Scientist: The target is a cytochrome C Planctomycete-type domain-containing protein from Nonlabens, possibly one domain of a longer chain. The binder is a 75-residue minibinder.
Target sequence: MLISCTSTSPDDLVDNTPITTTIKYATDVFPIVESQCLSCHNDNFSSGNNSYSTYAQFRDATENGNVIDRITRNVGDPLLMPQGGQLPQNSIDIILQWQLDGYLEN
Starting binder sequence: QPSPEEDERFYRRMERIILRRLKRRMAAAGPGSAEAKRLARAARIAGKAFRRYERTKKASNADKYILQVVARQLQ

Predicted complex (target, then binder):
């Protein structure tokens, strides 16, 4: 359907279109980790002893640790990660879909 | 900030939607298929979020995000 002139509820900055592809760590998740996480979460310097440099490390941090809790906190929460601001909604959805897809590596 | 009543309504709505969609999608999937395995994983993940809420009556942003993604995947 084209443009509607009736009032609609605004999205709360979330794209409601579902992810229709299977999410893989190497192609879809790692770019987010590399750009948003590794400056502080690598084997040479680990904030809170949390290195995310490998697939196994990030999968463990996501599955058994706090990654999802930290990335979904409200703006202004001191425990929100990254500290520079909440990830774009699409990046959060990619990580959550990766969980639903079974944490595939490739 | 949502009230406790708004949180309760969210979780009840998500539970109704997810259970209905899971029932439909599982009925269409072949036993042992890749689809059936994917649906079982989604069910476990959503179930954990619902059990956390039922045990504590405290909403969590992480679980709300998870439930919304599960519901969207099951459309």
């Amino acid at each position: 359907m084209l443009i509607s002139c009736t009032s609609t509820s605004p999205d709360d900055l979330v794209d409601n279109t579902p992810i229709t592809t299977t999410i893989k760590y190497a192609t879809d998740v790692f770019p987010i980790v590399e750009s948003q996480c590794l400056s502080c979460h690598n084997d040479n310097f680990s904030s809170g002893n949390n290195s995310y440099s490998t697939y196994a490390q990030f999968r463990d941090a996501t599955e058994n640790g706090n990654v999802i809790d930290r990335i979904t906190r409200n703006v202004g929460d001191p425990l929100l990660m990254p500290q520079g601001g909440q990830l774009p909604q699409n990046s959060i959805d990619i990580i959550l879909q990766w969980q639903l897809d079974g944490y595939l590596e490739n | 900030q949502p009230s406790p009543e708004e949180d309760e309504r969210f979780y009840r709505r998500m539970e109704r939607i997810i259970l209905r969609r899971l029932k439909r999608r599982m009925a269409a999937a072949g036993p042992g298929s890749a689809e059936a395995k994917r649906l079982a994983r989604a069910a476990r993940i959503a179930g954990k979020a619902f059990r956390r809420y039922e045990r504590t009556k405290k909403a969590s942003n992480a679980d709300k995000y998870i439930l919304q993604v599960v519901a969207r995947q099951l459309q």
Where does the binder sit?

Colleague: Mostly on the target's Ile68 to Asn74 stretch and its Gln89 to Gly102 stretch, with Asn16 at the edge. Binder helices 2 and 3 make the contacts. Arg41 and Ile45 lie against the target's Leu100, Asn61 and Ala62 hold Thr72, and Arg72 pairs with Asp93. Every structure here is computed, and each effect I report rests on an interface score from a structure prediction model, not on a measurement.

Scientist: Could Y65E with R72Y weaken the interaction with the target?

Colleague: Yes, the prediction is a large loss, so the start remains the best design so far. On helix 3, Tyr65 packs against the target's Thr72, Gln89, Ile92 and Leu96, while Arg72 forms a salt bridge with Asp93. The mutant can't be placed reliably, so its new contacts are unknown. Perhaps swapping a positive charge for a negative one near Asp93 hurts, but the edits aren't separated.

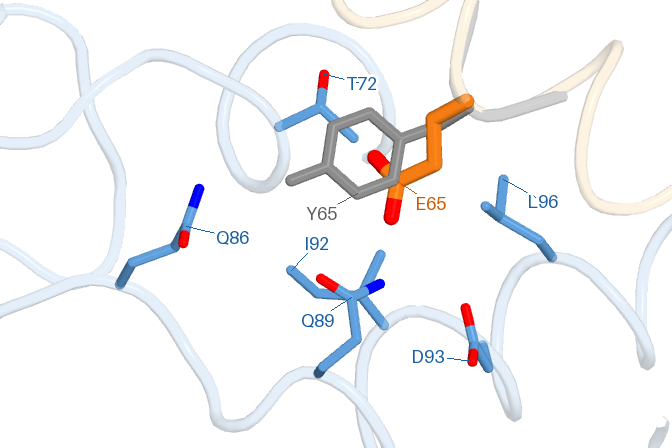
Y65E laid onto the earlier design's pose, with the old side chain gray, the new one orange and target residues including Thr72, Ile92 and Asp93 blue. Each close-up shows one of several predicted models, with close polar atoms joined by dashes; the description keeps to bonds found in a majority of the models.

Scientist: Is binding better after R41F and N61E, or not?

Colleague: Not. It's predicted to be far worse, and the start stays. Arg41, on helix 2, packs on the target's Leu100 and Gly102. Asn61, on helix 3, hydrogen-bonds to Thr72's backbone and to Asn74. Again there is no trustworthy pose. Together the edits make the binder more negative beside a site rich in aspartates, which may be the problem.

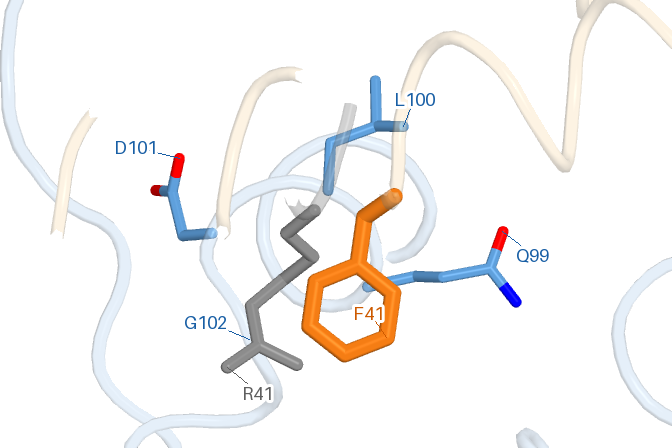
Close-up of R41F with the target's Gln99, Leu100, Asp101 and Gly102.

Scientist: With respect to the target, is the I66A and R72Q mutant predicted to improve on the best design so far?

Colleague: No, it's a large step backward, and the start is kept. Ile66 on helix 3 only grazes the target's Ile68, Leu96 and Gln99; Arg72 has its salt bridge with Asp93. The mutant's pose is too uncertain to read. Neutral Gln72 can't form that salt bridge, a plausible cost, though I66A may contribute.

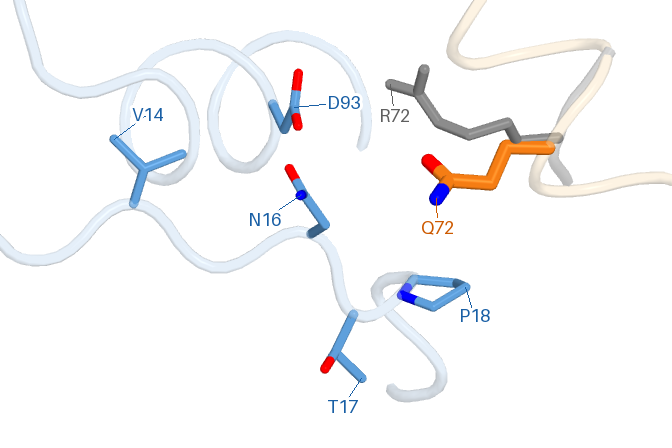
Close-up of R72Q with target residues including Asn16, Pro18 and Asp93.

Scientist: Should I expect K48G and K57R to leave binding to the target intact, or change it?

Colleague: Leave it intact, by prediction; the start still stands. Lys48 on helix 2 and Lys57 in a loop have no lasting contact with the target, and neither do their replacements. Elsewhere, Arg72 gains packing on the target's Val14 and Val69 loses Leu100. Edits this far from the target probably have little to disturb.

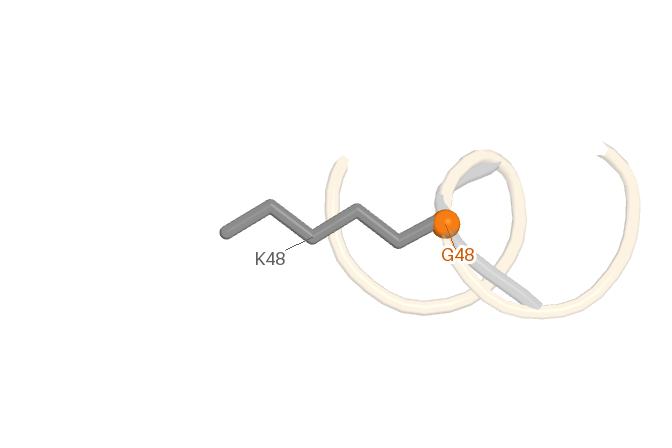
Close-up of K48G, with the old binder laid onto the new pose and no target residue close enough to draw.

Scientist: Can I order R41E with R72Y without worrying about losing binding?

Colleague: No, predicted binding drops sharply, and the start remains the reference. Arg41 gives up its place against the target's Leu100 and Gly102, and Arg72 its salt bridge with Asp93. No dependable pose shows what replaces them. Losing two positive charges and adding a negative one likely suits this acidic surface badly.

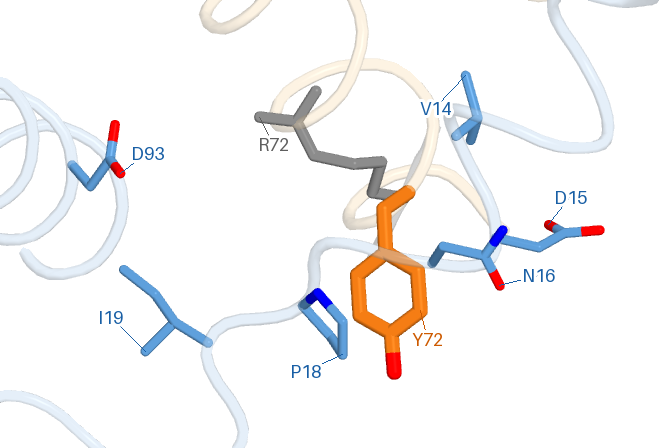
Close-up of R72Y with target residues including Val14, Asn16 and Asp93.

Scientist: Could R38V and R41E weaken the interaction?

Colleague: Yes, strongly, according to the prediction, so the start is unchanged. Arg38 on helix 2 comes only lightly near the target's Asp101, while Arg41 packs on Leu100 and Gly102. The new arrangement can't be modelled with confidence. Charge is again a reasonable suspect, since two arginines vanish near Asp101 and a glutamate appears.

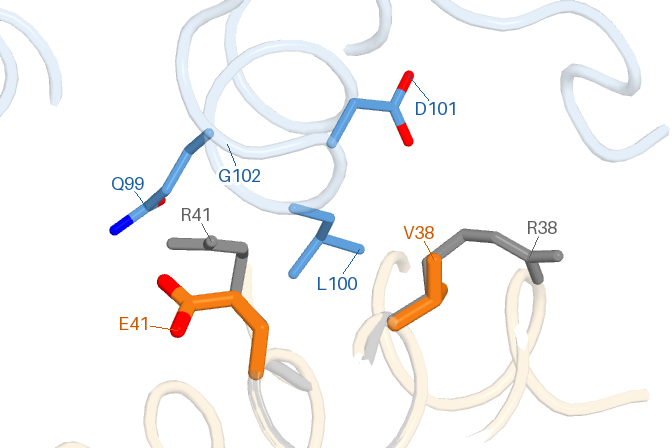
R41E and R38V laid onto the earlier design's pose, with the target's Gln99, Leu100, Asp101 and Gly102.

Scientist: Is binding better after A62G and Q73N, or not?

Colleague: Not; it's predicted to be far worse, and the start holds. Ala62 on helix 3 packs on the target's Ile68, and its backbone hydrogen-bonds to Thr72. Gly62 merely brushes Thr72. Asn73 keeps Gln73's hydrogen bond to Gln97 and its packing on Leu100. The pose moves: Arg72 gains a salt bridge with Asp15, but Asn61 loses Thr72 and Val69 loses Leu100. Glycine's missing methyl group may explain the lost grip on Ile68, though the pair isn't separated.

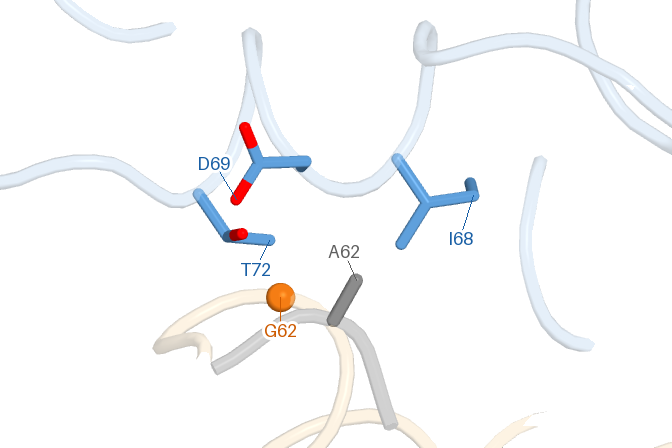
Close-up of A62G with the target's Ile68, Asp69 and Thr72.

Scientist: Is the I45T and V69T mutant predicted to be an improvement on the best design so far?

Colleague: No, a clear step backward, and the start is retained. On helix 2, Ile45 packs on the target's Gln99 and Leu100; Thr45 keeps only Leu100. On helix 3, Val69 packs on Leu96 and Leu100; Thr69 keeps only Leu96. Gln73 also loses its hydrogen bond to Gln97. Threonine is more polar than either residue it replaces, so it probably suits these leucines less.

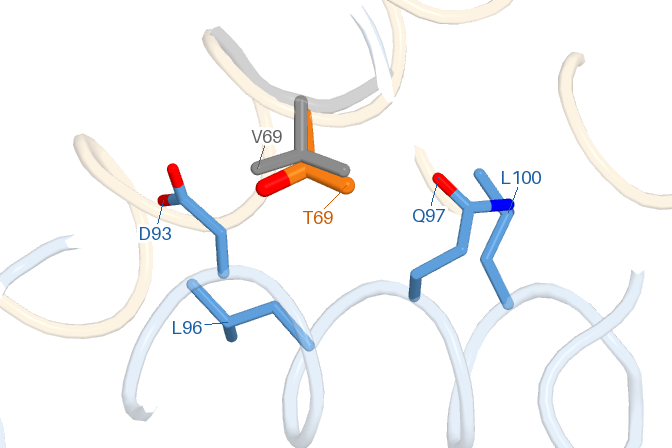
Close-up of V69T with the target's Asp93, Leu96, Gln97 and Leu100.

Scientist: Should I expect Q75V to leave binding intact, or change it?

Colleague: Leave it intact, as predicted, with the start still in place. Gln75, in the loop at the binder's end, just grazes the target's Pro18, and Val75 has no lasting contact. There is probably too little contact here for the swap to matter.

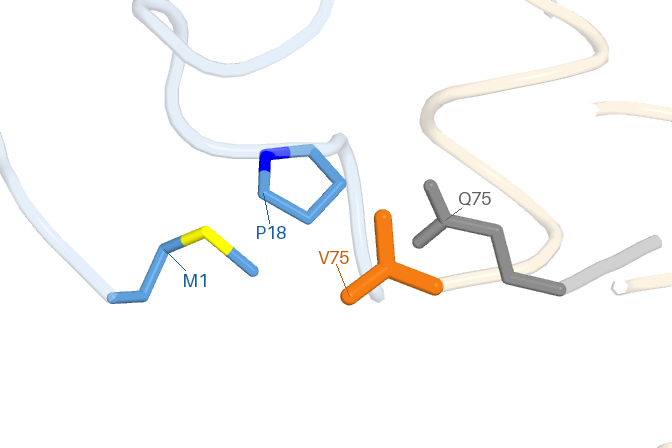
Close-up of Q75V with the target's Met1 and Pro18.

Scientist: Can I order Q1S with A42F without worrying about losing binding?

Colleague: Yes, predicted binding improves, and this mutant becomes the best design so far. Residue 1 touches nothing before or after. On helix 2, Ala42 scarcely reaches the target's Leu100, whereas Phe42 packs against it. Helix 1 joins in too: the binder's Phe10 packs on the target's Pro10, Arg13 forms a salt bridge with Asp11, and Met14 packs on Val14. A large aromatic ring likely covers Leu100 better than a methyl group, though the edits weren't tried apart.

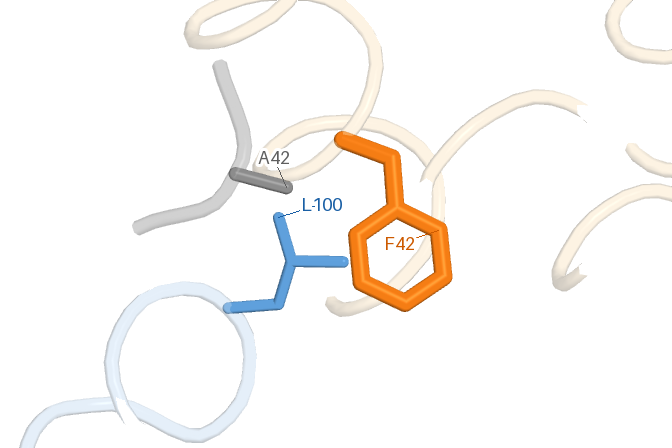
Close-up of A42F with the target's Leu100.

Scientist: Could K48R and Y65R, added to that design, weaken the interaction?

Colleague: Yes, the predicted loss is large, so the Phe42 design stays. Residue 48 still contacts nothing. Tyr65 packs on the target's Thr72, Ile92 and Leu96; Arg65 packs on Gln89 and Leu96 and forms a salt bridge with Asp93. The new helix 1 contacts to Pro10, Asp11 and Val14 all disappear. One salt bridge apparently doesn't repay those losses.

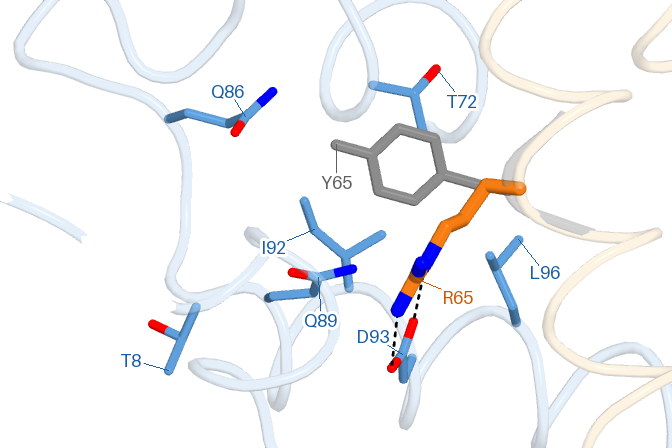
Close-up of Y65R with target residues including Thr72, Gln89, Asp93 and Leu96.

Scientist: Is binding better after Q73N alone, or not?

Colleague: Better, yes, by prediction, and it becomes the best design so far. Gln73 on helix 3 hydrogen-bonds to the target's Ile19 backbone and to Gln97. The shorter Asn73 keeps the Gln97 bond and packs on Leu100, and Ile45 regains Gln99. Yet Arg21 and Gln75 lose hydrogen bonds to the backbones of Val14 and Asn16, and Arg72 loses Leu13. The contacts don't account for the gain, but the edit stands alone, so the credit is its own.

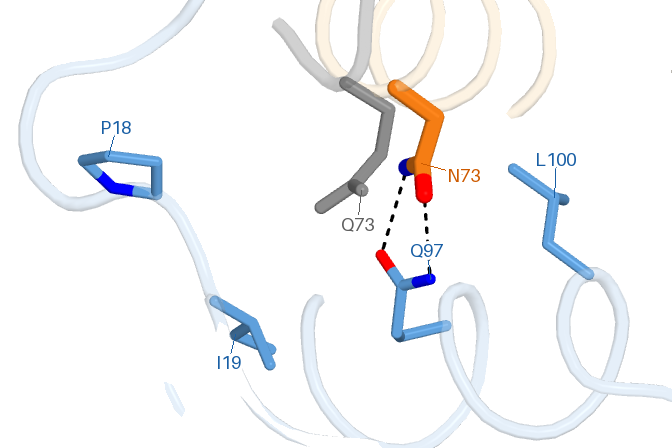
Close-up of Q73N with the target's Pro18, Ile19, Gln97 and Leu100.

Scientist: Is the I66S mutant predicted to improve on that?

Colleague: No, it's a plain step backward, and the Asn73 design is kept. Ile66 lies lightly against the target's Ile68, Leu96 and Gln99; Ser66 no longer reaches Ile68, and Arg72 loses Val14. A small polar side chain is probably a poor match for Ile68 and Leu96.

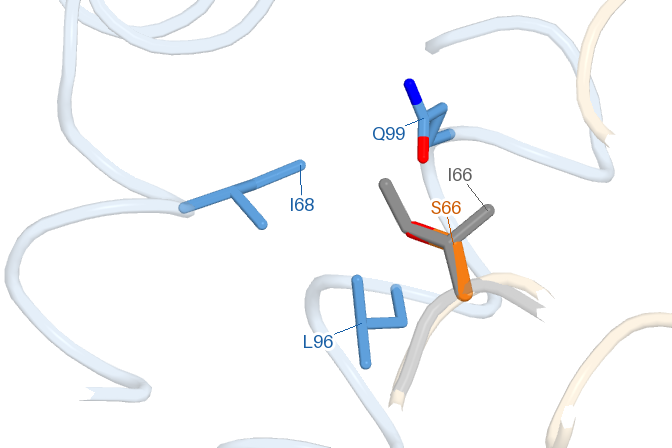
Close-up of I66S with the target's Ile68, Leu96 and Gln99.

Scientist: Should I expect I17T and N61K to leave binding intact, or change it?

Colleague: Leave it roughly intact, by prediction; the Asn73 design stays. Ile17 on helix 1 hardly meets the target's Asp11, and Thr17 has no lasting contact. Lys61 keeps Asn61's hydrogen bond to Asn74 but loses Thr72. The pose shifts, Ala62 loses its backbone bond to Thr72, and Arg72 loses Val14. Why these losses cost so little, the contacts don't say.

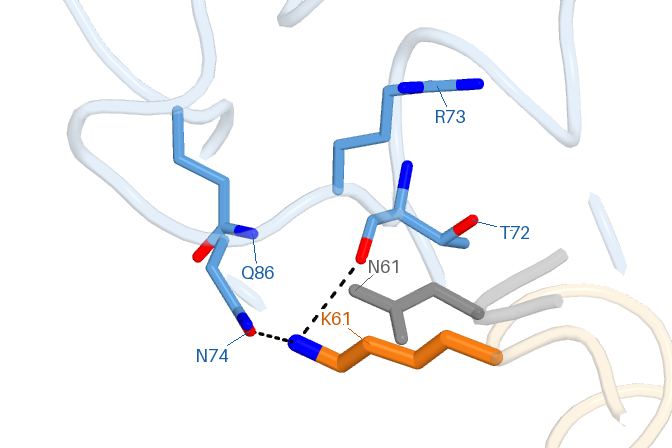
Close-up of N61K with the target's Thr72, Arg73, Asn74 and Gln86.

Scientist: Can I order F42Y with V69W without worrying about losing binding?

Colleague: No, predicted binding falls a long way, and the Asn73 design remains. Tyr42 still packs on the target's Leu100. Trp69 adds Asp93 and Gln97 to Val69's contacts with Leu96 and Leu100, Tyr65 gains a hydrogen bond to Asp93, and Arg72 packs on Gln89. In exchange, Arg41 loses a hydrogen bond to Leu100's backbone, Ile45 loses Gln99, and Asn61 loses its bond to Thr72's backbone. Bulky tryptophan may displace its neighbours, but F42Y isn't ruled out.

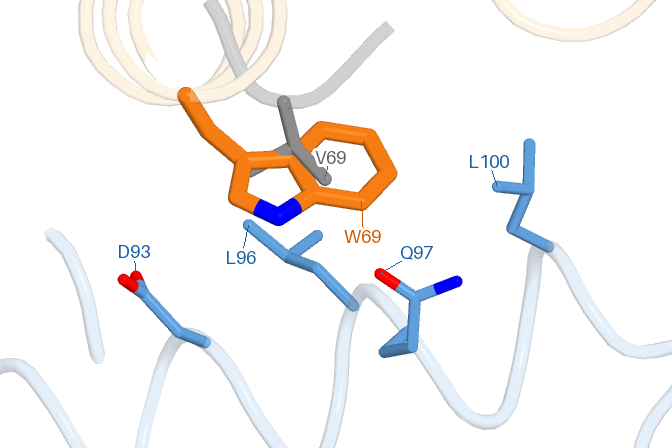
Close-up of V69W with the target's Asp93, Leu96, Gln97 and Leu100.

Scientist: Could Y65L and V69R weaken the interaction?

Colleague: Unlikely; the prediction is a stronger one, and this mutant becomes the best design so far. Leu65 keeps Tyr65's packing on the target's Thr72 but gives up Ile92, Leu96 and a hydrogen bond to Gln89. Arg69 trades Val69's contact with Leu96 for a salt bridge with Asp93 and a hydrogen bond to Gln97, still packing on Leu100. Arg72 gains a hydrogen bond to Thr17's backbone and packs on Ile19, losing Val14. Arg69's charge opposite Asp93 probably helps, but the two edits share the credit.

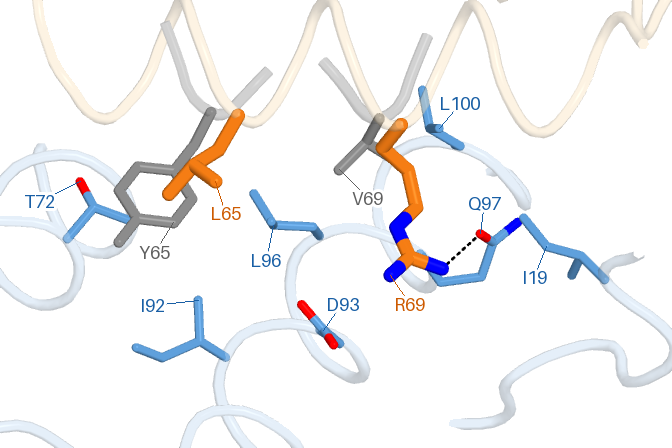
Close-up of V69R and Y65L with target residues including Thr72, Asp93, Gln97 and Leu100.

Scientist: Which design finishes best?

Colleague: That last one, carrying Q1S, A42F, Y65L, V69R and Q73N. It is predicted to be far better than the start, with a confidently modelled interface.
Final binder sequence: SPSPEEDERFYRRMERIILRRLKRRMAAAGPGSAEAKRLARFARIAGKAFRRYERTKKASNADKLILQRVARNLQ

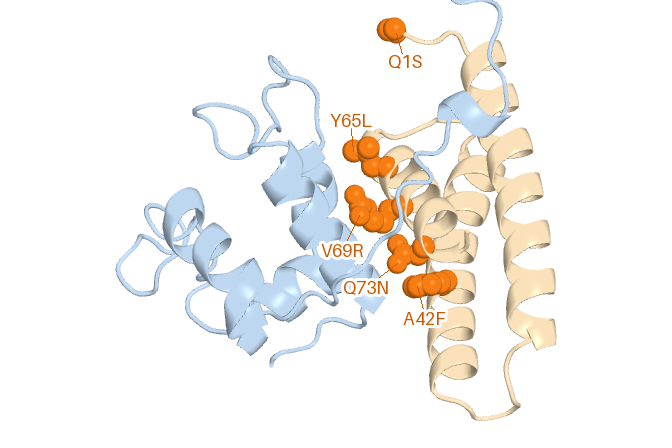
The whole final complex, with the target pale blue, the binder pale orange and the side chains that differ from the start shown as orange spheres.

Scientist: So what does this target want from a binder?

Colleague: The predictions favor a greasy patch on the target's Leu100, with Phe at 42 and Ile at 45. Around it they favor positive charge: Arg69 facing Asp93, Arg72, which ends up paired with Asp15, and Arg41 by Leu100 and Gly102. Every mutant that replaces Arg41 or Arg72 does far worse, though always with a second edit.

Position 65 accepts Tyr or, alongside Arg69, Leu; mutants with Glu or Arg there lose heavily. Keep Ile66, since serine alone costs binding, and keep Ala62, since the glycine mutant fares badly, if only as a pair. Asn73 is the one gain credited to a single edit. Asn61 holds Thr72, yet the lysine mutant is neutral and the glutamate one poor.

Avoid adding acids beside the target's aspartates, and avoid Thr or Trp at 69, again judged only from pairs. Positions 48, 57 and 75 look tolerant of the neutral swaps tried. Whether any of these designs truly binds remains unknown.